# Designing a minibinder against RaiA

The target is the ribosome-associated translation inhibitor RaiA from Spirochaetia: MNIEIRGVHHEVGEKEKDLINKKLGRLSFAEDGIVDLHFIIMKEKSGFKVESTVHFRWGHQFFLHADDHDVTKAIDLLFDKLEVAITKEKEKIKEHKGGVSPDKV

The starting design is a helical minibinder of 77 residues: DEELSASAALVLGFYLVSLAERVKKEGLTKEEVRSNPSFRFADPSIRQVRANFEKLPEEHRREFEAAIEFLEELQNQ

A model of the two together, with the target as the first chain:
């Protein structure tokens, strides 16, 4: 799994990188299915917007975002959304709705 | 011709920049890009960014255009 963290109008500090890396553990159930996970931390006038794109090994992609005045809370909210969305995506693959072999994936 | 928020267009723009940077860093060939699952989203993402280009902050447009042109050249369009 390839991880990228980028700041926009904001220098991403070591503490923010450490926080994201710690929260990656919440996605460990899907680590084998994720090819790229890209994060943007964007400073705005009165808070932060954090955004993510997720690319799956089977070719699906989505993006999510979360906002908060506190960057730590924005990252936490984003991971709540990521966990839900990634869980749903893995359930689709297990259900073989995309024409994948019913016994394998 | 898909409508995106300015925020979504921005994240897709930076995603395309990251793809272009990865190609350069890893020295990927046209064939490697065409066969690589990570790059199958480049074309739809390019279309979405272009359709929403006026929503992007002016300070990022040049960088996004350069990434798009680079990726399109690789795909031999």

The site lies across the target's β-strands, where hydrophobic Val8, Ile40, Met42 and Phe63 sit among charged Arg6, Asp36 and Glu51 and polar His38, Thr53 and His55. The binder lays its first helix over this surface, while its third helix and a later loop reach the margins.

All structures and outcomes here come from computation, not experiment. Each trial makes replacements in the template, meaning the best design so far, and is compared with it.

## Trial 1: Met10 and Asp59

With methionine in place of Leu10 and aspartate in place of Glu59, the design ranks worse. In the template, Leu10 rests against the target's Met42, and Glu59, in the loop, hydrogen-bonds to the target's His9. The variant cannot be placed reliably, so its contacts are unknown and neither replacement can be singled out.

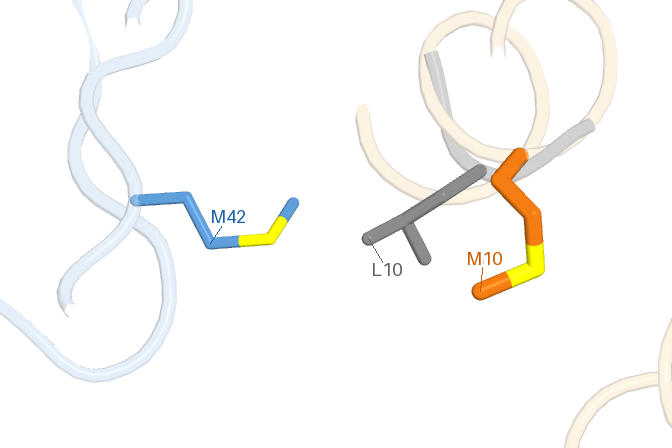
Methionine in place of Leu10 beside Met42, with the old side chain gray, the new one orange and target residues blue. Only one of the repeated predictions is pictured each time, with dashes for its possible hydrogen bonds; a bond that most other predictions lack is treated as absent in the text.

## Trial 2: His8 and Asp14

Histidine in place of Ala8, together with aspartate in place of Phe14, also ranks worse. Ala8 touches the target's Phe63, and Phe14 covers its Arg6, Val8 and Ile40. No dependable binding mode emerges. Putting a carboxylate over partly hydrophobic surface may be costly, though the histidine could also contribute.

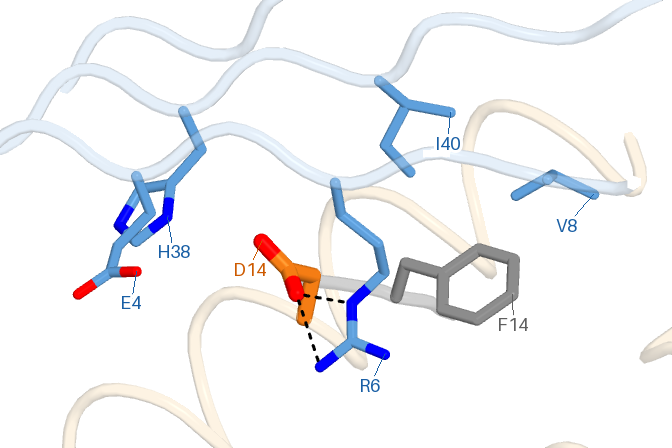
Aspartate in place of Phe14, with the target's Arg6, Val8 and Ile40.

## Trial 3: Glu6 and Arg8

Glutamate in place of Ala6 and arginine in place of Ala8 give a design that ranks far better. Arg8 keeps the contact with the target's Phe63 and adds a salt bridge to its Glu51. Arginine suits such a spot, having a long stem to lie against a ring and a charged tip to meet an acid. Glu6 only grazes the target's Met42, where alanine made no lasting contact.

Nearby, Leu10 gains the target's Val8 and Ile40, Val11 gains its His38, and Phe14 leaves its Val8. The salt bridge is the likeliest explanation, but the replacements are not separated. Both enter the template.

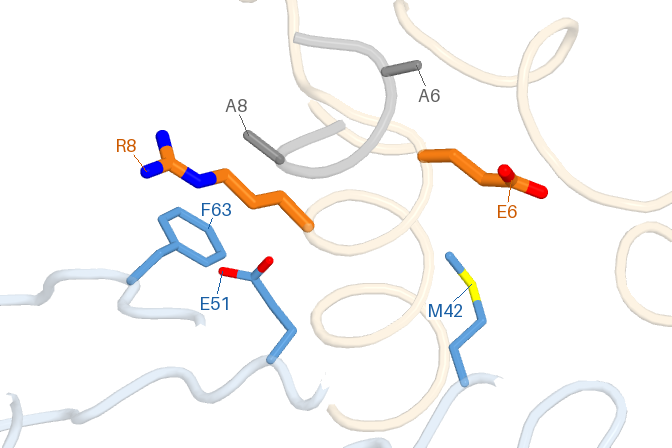
Arginine in place of Ala8 and glutamate in place of Ala6, with the target's Met42, Glu51 and Phe63.

## Trial 4: Tyr22 and Arg63

The design ranks far worse with tyrosine in place of Arg22 and arginine in place of Glu63. Arg22 merely brushes the target's Asn2, and Glu63, in the fourth helix, has no persistent partner. The variant's placement is uncertain, and these sparse contacts do not explain the loss.

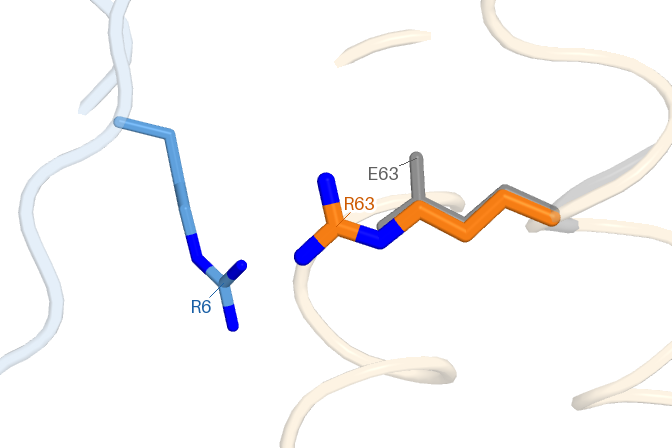
Arginine in place of Glu63, laid onto the template's pose, with the target's Arg6.

## Trial 5: Trp7 and Val60

Tryptophan in place of Ser7, with valine in place of the binder's His60, ranks far worse. Ser7 fits against the target's Lys49 and Glu51, hydrogen-bonding to the latter, while His60 only skims the target's Val8. The variant finds no convincing pose. An indole may be too bulky for the serine's niche, although the loop replacement cannot be excluded.

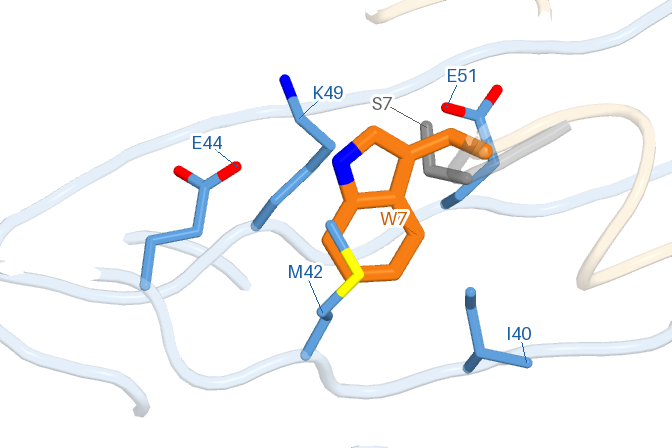
Tryptophan in place of Ser7, laid onto the template's pose, with the target's Met42, Lys49 and Glu51.

## Trial 6: Leu14

Leucine in place of Phe14 ranks far worse. Like the phenylalanine, it lies against the target's Arg6, and it also touches Ile40 there, while the binder's Val11 loses the target's Glu51. The ring may serve this template better, but such modest contact changes hardly account for so large a drop.

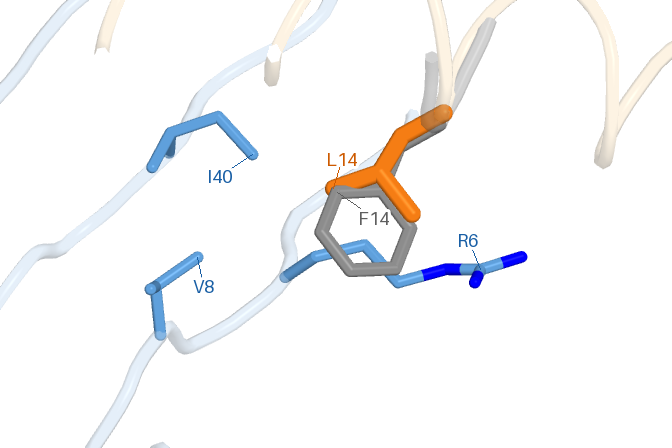
Leucine in place of Phe14, with the target's Arg6, Val8 and Ile40.

## Trial 7: Pro10 and Trp12

With proline in place of Leu10 and tryptophan in place of Leu12, the result is far worse, and the binder shifts on the target. Pro10 trades the target's Val8 and Ile40 for Met42. Trp12 spreads beyond the target's Phe63 to Thr53, Gln61 and Phe62, but the binder's Ser7 and Arg8 lose contacts with the target's Glu51. Proline may distort the helix, or tryptophan may lever it aside.

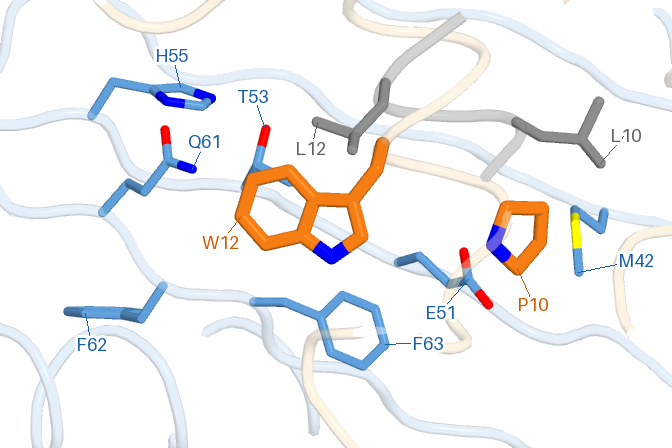
Tryptophan in place of Leu12 and proline in place of Leu10, with the target's Met42, Thr53, Gln61, Phe62 and Phe63.

## Trial 8: Asn41

Asparagine in place of Phe41 ranks better. The phenylalanine, in the third helix, leans on the target's His55 and Gly59 through Gln61. Asparagine covers less, but hydrogen-bonds to the target's His55 and the backbone of its Gly59, suggesting that this polar edge favors a matched amide over a hydrophobic ring. The binder's Arg22 also gains a salt bridge to the target's Asp36. Asn41 is carried forward.

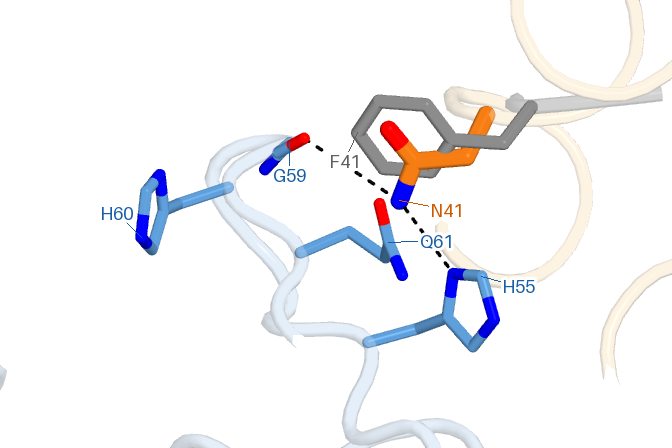
Asparagine in place of Phe41, with the target's His55, Gly59, His60 and Gln61.

## Trial 9: Asp8

Aspartate in place of Arg8 makes the ranking far worse. Contact with the target's Phe63 survives, but the salt bridge to its Glu51 gives way to neighboring negative charges. Leu10 also slips off the target's Val8 and Ile40. This lone replacement shows that position 8 matters, probably through charge and reach.

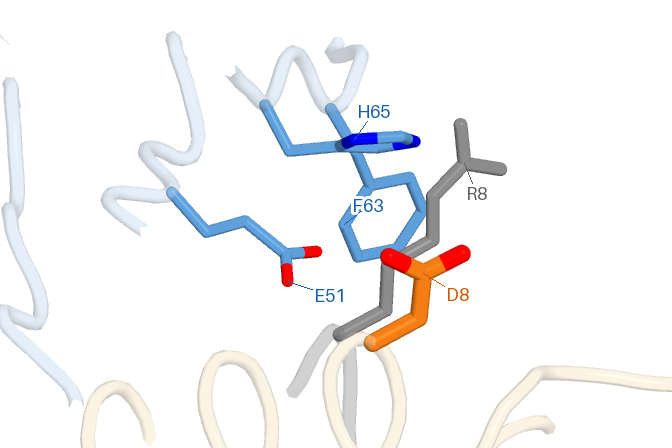
Aspartate in place of Arg8, with the target's Glu51, Phe63 and His65.

## Trial 10: Phe10 and Glu15

Phenylalanine in place of Leu10 and glutamate in place of Tyr15 rank far worse together, leaving no trustworthy pose. In the template, Leu10 meets the target's Val8 and Ile40, and Tyr15 spans its Asp36, His38 and His55. Glutamate would remove a broad ring and bring an acid near that aspartate, a plausible but unisolated cause.

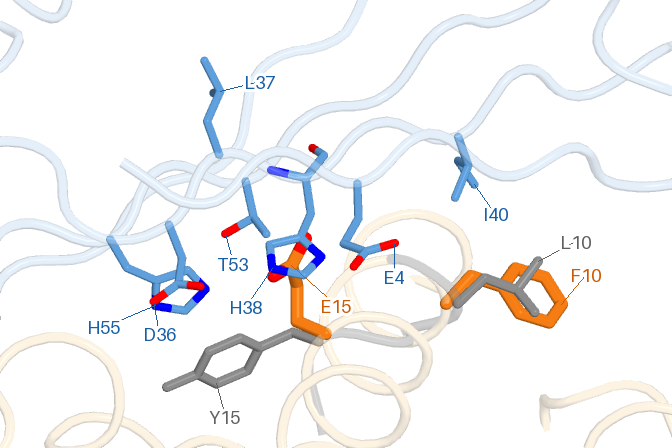
Glutamate in place of Tyr15 and phenylalanine in place of Leu10, laid onto the template's pose, with the target's Asp36, His38, Ile40 and His55.

## Trial 11: Gly7 and Phe59

The variant with glycine in place of Ser7 and phenylalanine in place of Glu59 ranks worse. Glycine lacks the hydroxyl that bonds to the target's Glu51, and it tends to loosen helices. Phe59 finds no regular partner, where glutamate lightly touched the target's His9. Either loss could matter.

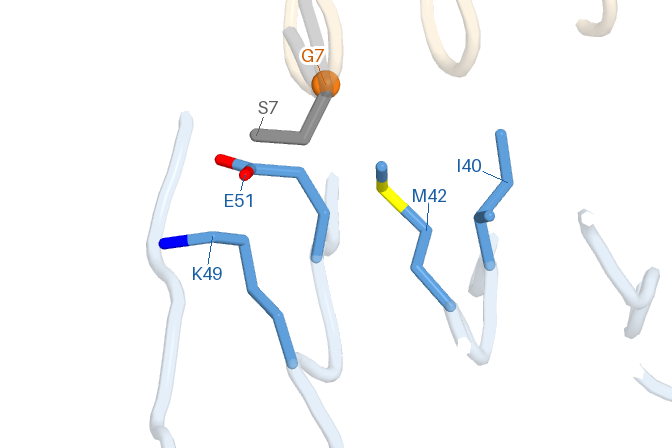
Glycine in place of Ser7, with the target's Met42, Lys49 and Glu51.

## Trial 12: Asp59

On its own, aspartate in place of Glu59 ranks far worse. The charge is unchanged, but the shorter side chain loses the faint contact with the target's His9. Reach may matter here, though that contact is too slight to explain the size of the effect.

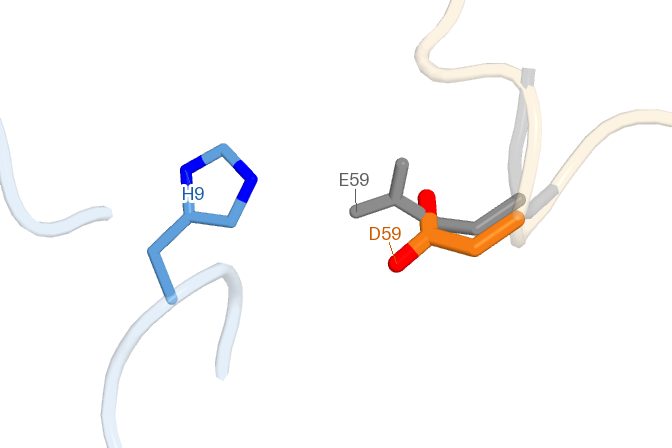
Aspartate in place of Glu59, with the target's His9.

## Trial 13: Lys8 and Asn15

Lysine in place of Arg8, combined with asparagine in place of Tyr15, ranks far worse. The variant cannot be positioned with confidence. Lysine keeps a positive charge that could pair with the target's Glu51, whereas asparagine probably cannot span its Asp36, His38 and His55. Suspicion falls on the lost tyrosine, but lysine is not tested alone.

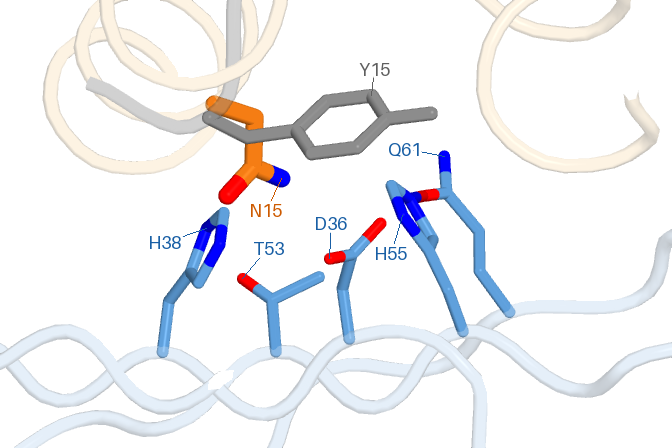
Asparagine in place of Tyr15, with the target's Asp36, His38 and His55.

## Trial 14: His11 and Thr41

A far worse ranking follows from histidine in place of Val11 and threonine in place of Asn41. Val11 sits centrally, among the target's His38 through Ile40, Glu51 through Thr53, and Phe63. Histidine hydrogen-bonds to that Thr53 but loses Phe63, and the binder's Arg8 loses its salt bridge, perhaps through crowding. Thr41 keeps the bond to the target's His55 but not the one to its Gly59 backbone.

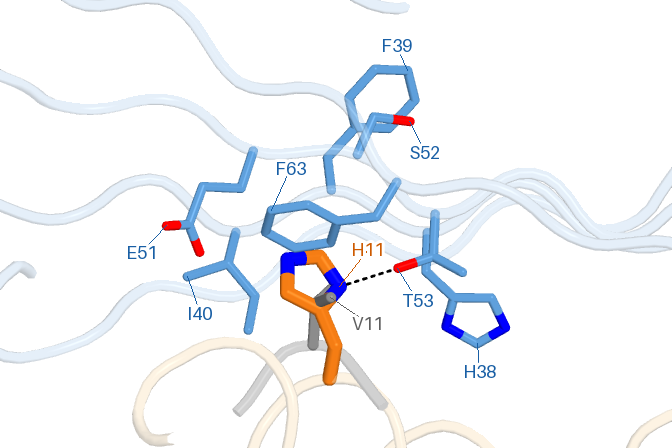
Histidine in place of Val11, with the target's His38, Ile40, Glu51, Thr53 and Phe63.

## Trial 15: Met8 and Phe10

With methionine in place of Arg8 and phenylalanine in place of Leu10, the design ranks worse. Met8 lies along the target's Gln61 through Phe63, and Phe10 touches its Val8 and Met42 while leaving Ile40. The target's Glu51 loses both the salt bridge and the hydrogen bond from Ser7, and the new hydrophobic contacts apparently do not compensate.

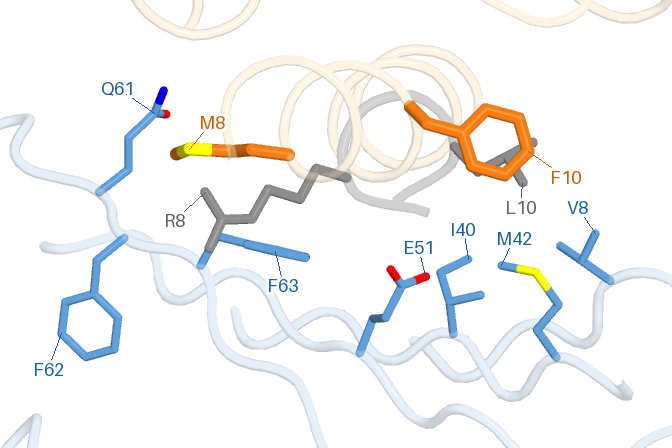
Methionine in place of Arg8 and phenylalanine in place of Leu10, with the target's Val8, Met42, Glu51 and Phe63.

## Trial 16: Asn8 and Asn10

Asparagine in place of both Arg8 and Leu10 ranks far worse. Asn8 touches the target's Phe63 but cannot supply the salt bridge, Asn10 makes no sustained contact, and Val11 loses the target's His38 and Phe39. New hydrogen bonds elsewhere seem insufficient to offset this thinning of the central interface.

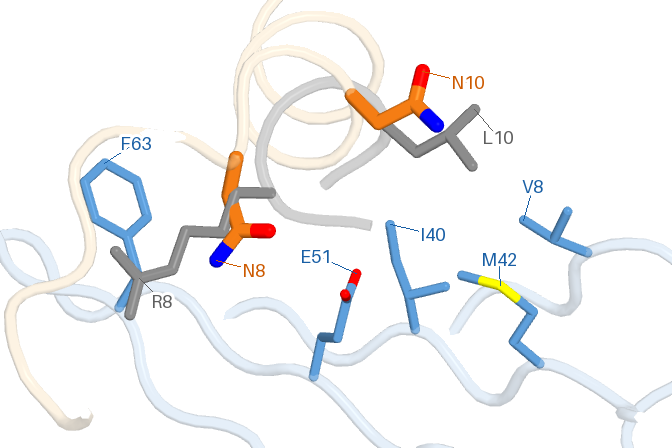
Asparagine in place of Arg8 and Leu10, with the target's Val8, Ile40, Glu51 and Phe63.

## Trial 17: Ser10 and Leu14

Serine in place of Leu10, with leucine in place of Phe14, ranks better, and both are kept. Ser10 retains the target's Ile40 but releases its Val8, which the binder's Pro57 now touches. Leu14 stays on the target's Arg6 and exchanges Ile40 for Glu4. The binder's Glu6 gains a hydrogen bond to the target's His9, while Glu21 loses its salt bridge to the target's Arg6.

Leu14 alone ranked far worse in trial 6, so context matters. Shrinking side chains a helical turn apart may let the helix and loop settle closer. However, Asn41 has also arrived since then, and Ser10 is never tested alone.

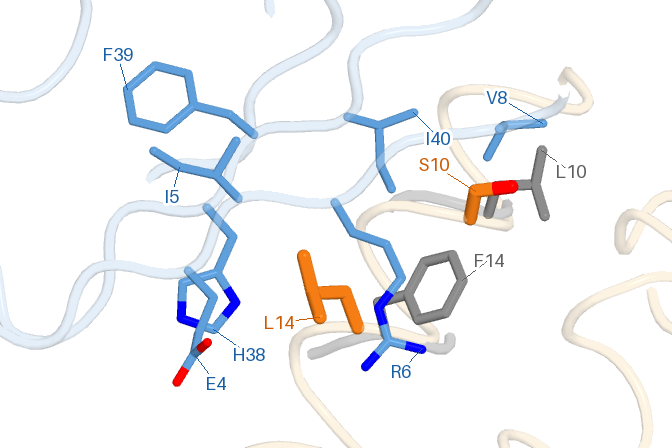
Leucine in place of Phe14 and serine in place of Leu10, with the target's Glu4, Arg6, Val8 and Ile40.

## The final design

The best design overall comes from trial 17: DEELSESRASVLGLYLVSLAERVKKEGLTKEEVRSNPSFRNADPSIRQVRANFEKLPEEHRREFEAAIEFLEELQNQ

It carries Glu6, Arg8, Ser10, Leu14 and Asn41, ranks far better than the start, and has a confidently predicted interface.

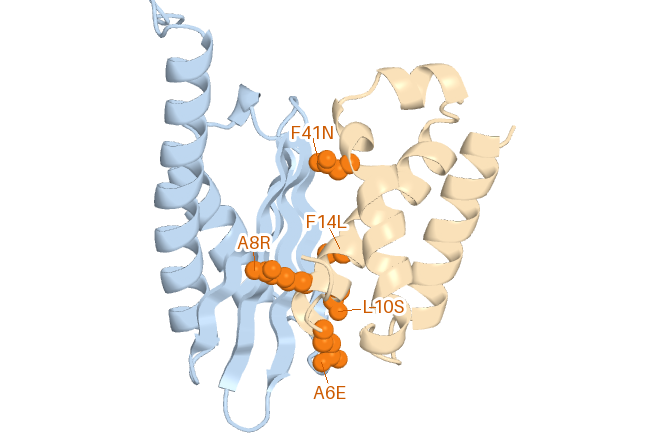
The final complex, with the target pale blue, the binder pale orange and side chains that differ from the start as orange spheres.

## What this target wants

The predictions favor a first helix centered on a compact hydrophobic residue, Val11, between the target's Ile40, Thr53 and Phe63. On one side, a small hydroxyl at binder position 7 and arginine at 8 engage the target's Glu51. On the other, tyrosine at 15 covers its Asp36, His38 and His55. Positions 10 and 14 are best chosen together, with serine and leucine the favored pair here.

At the margins, the models favor asparagine at 41 for the target's His55 and Gly59 backbone, and glutamate over aspartate at 59 for its His9. In the final model, the binder's Arg22 and Glu63 also form salt bridges with the target's Asp36 and Arg6, respectively.

The clearest things to avoid are aspartate at 8 or 59, and leucine at 14 without the accompanying replacements. Evidence from paired replacements also argues, less firmly, against bulk at 7, 11 or 12, proline within the first helix, and loss of the ring at 15.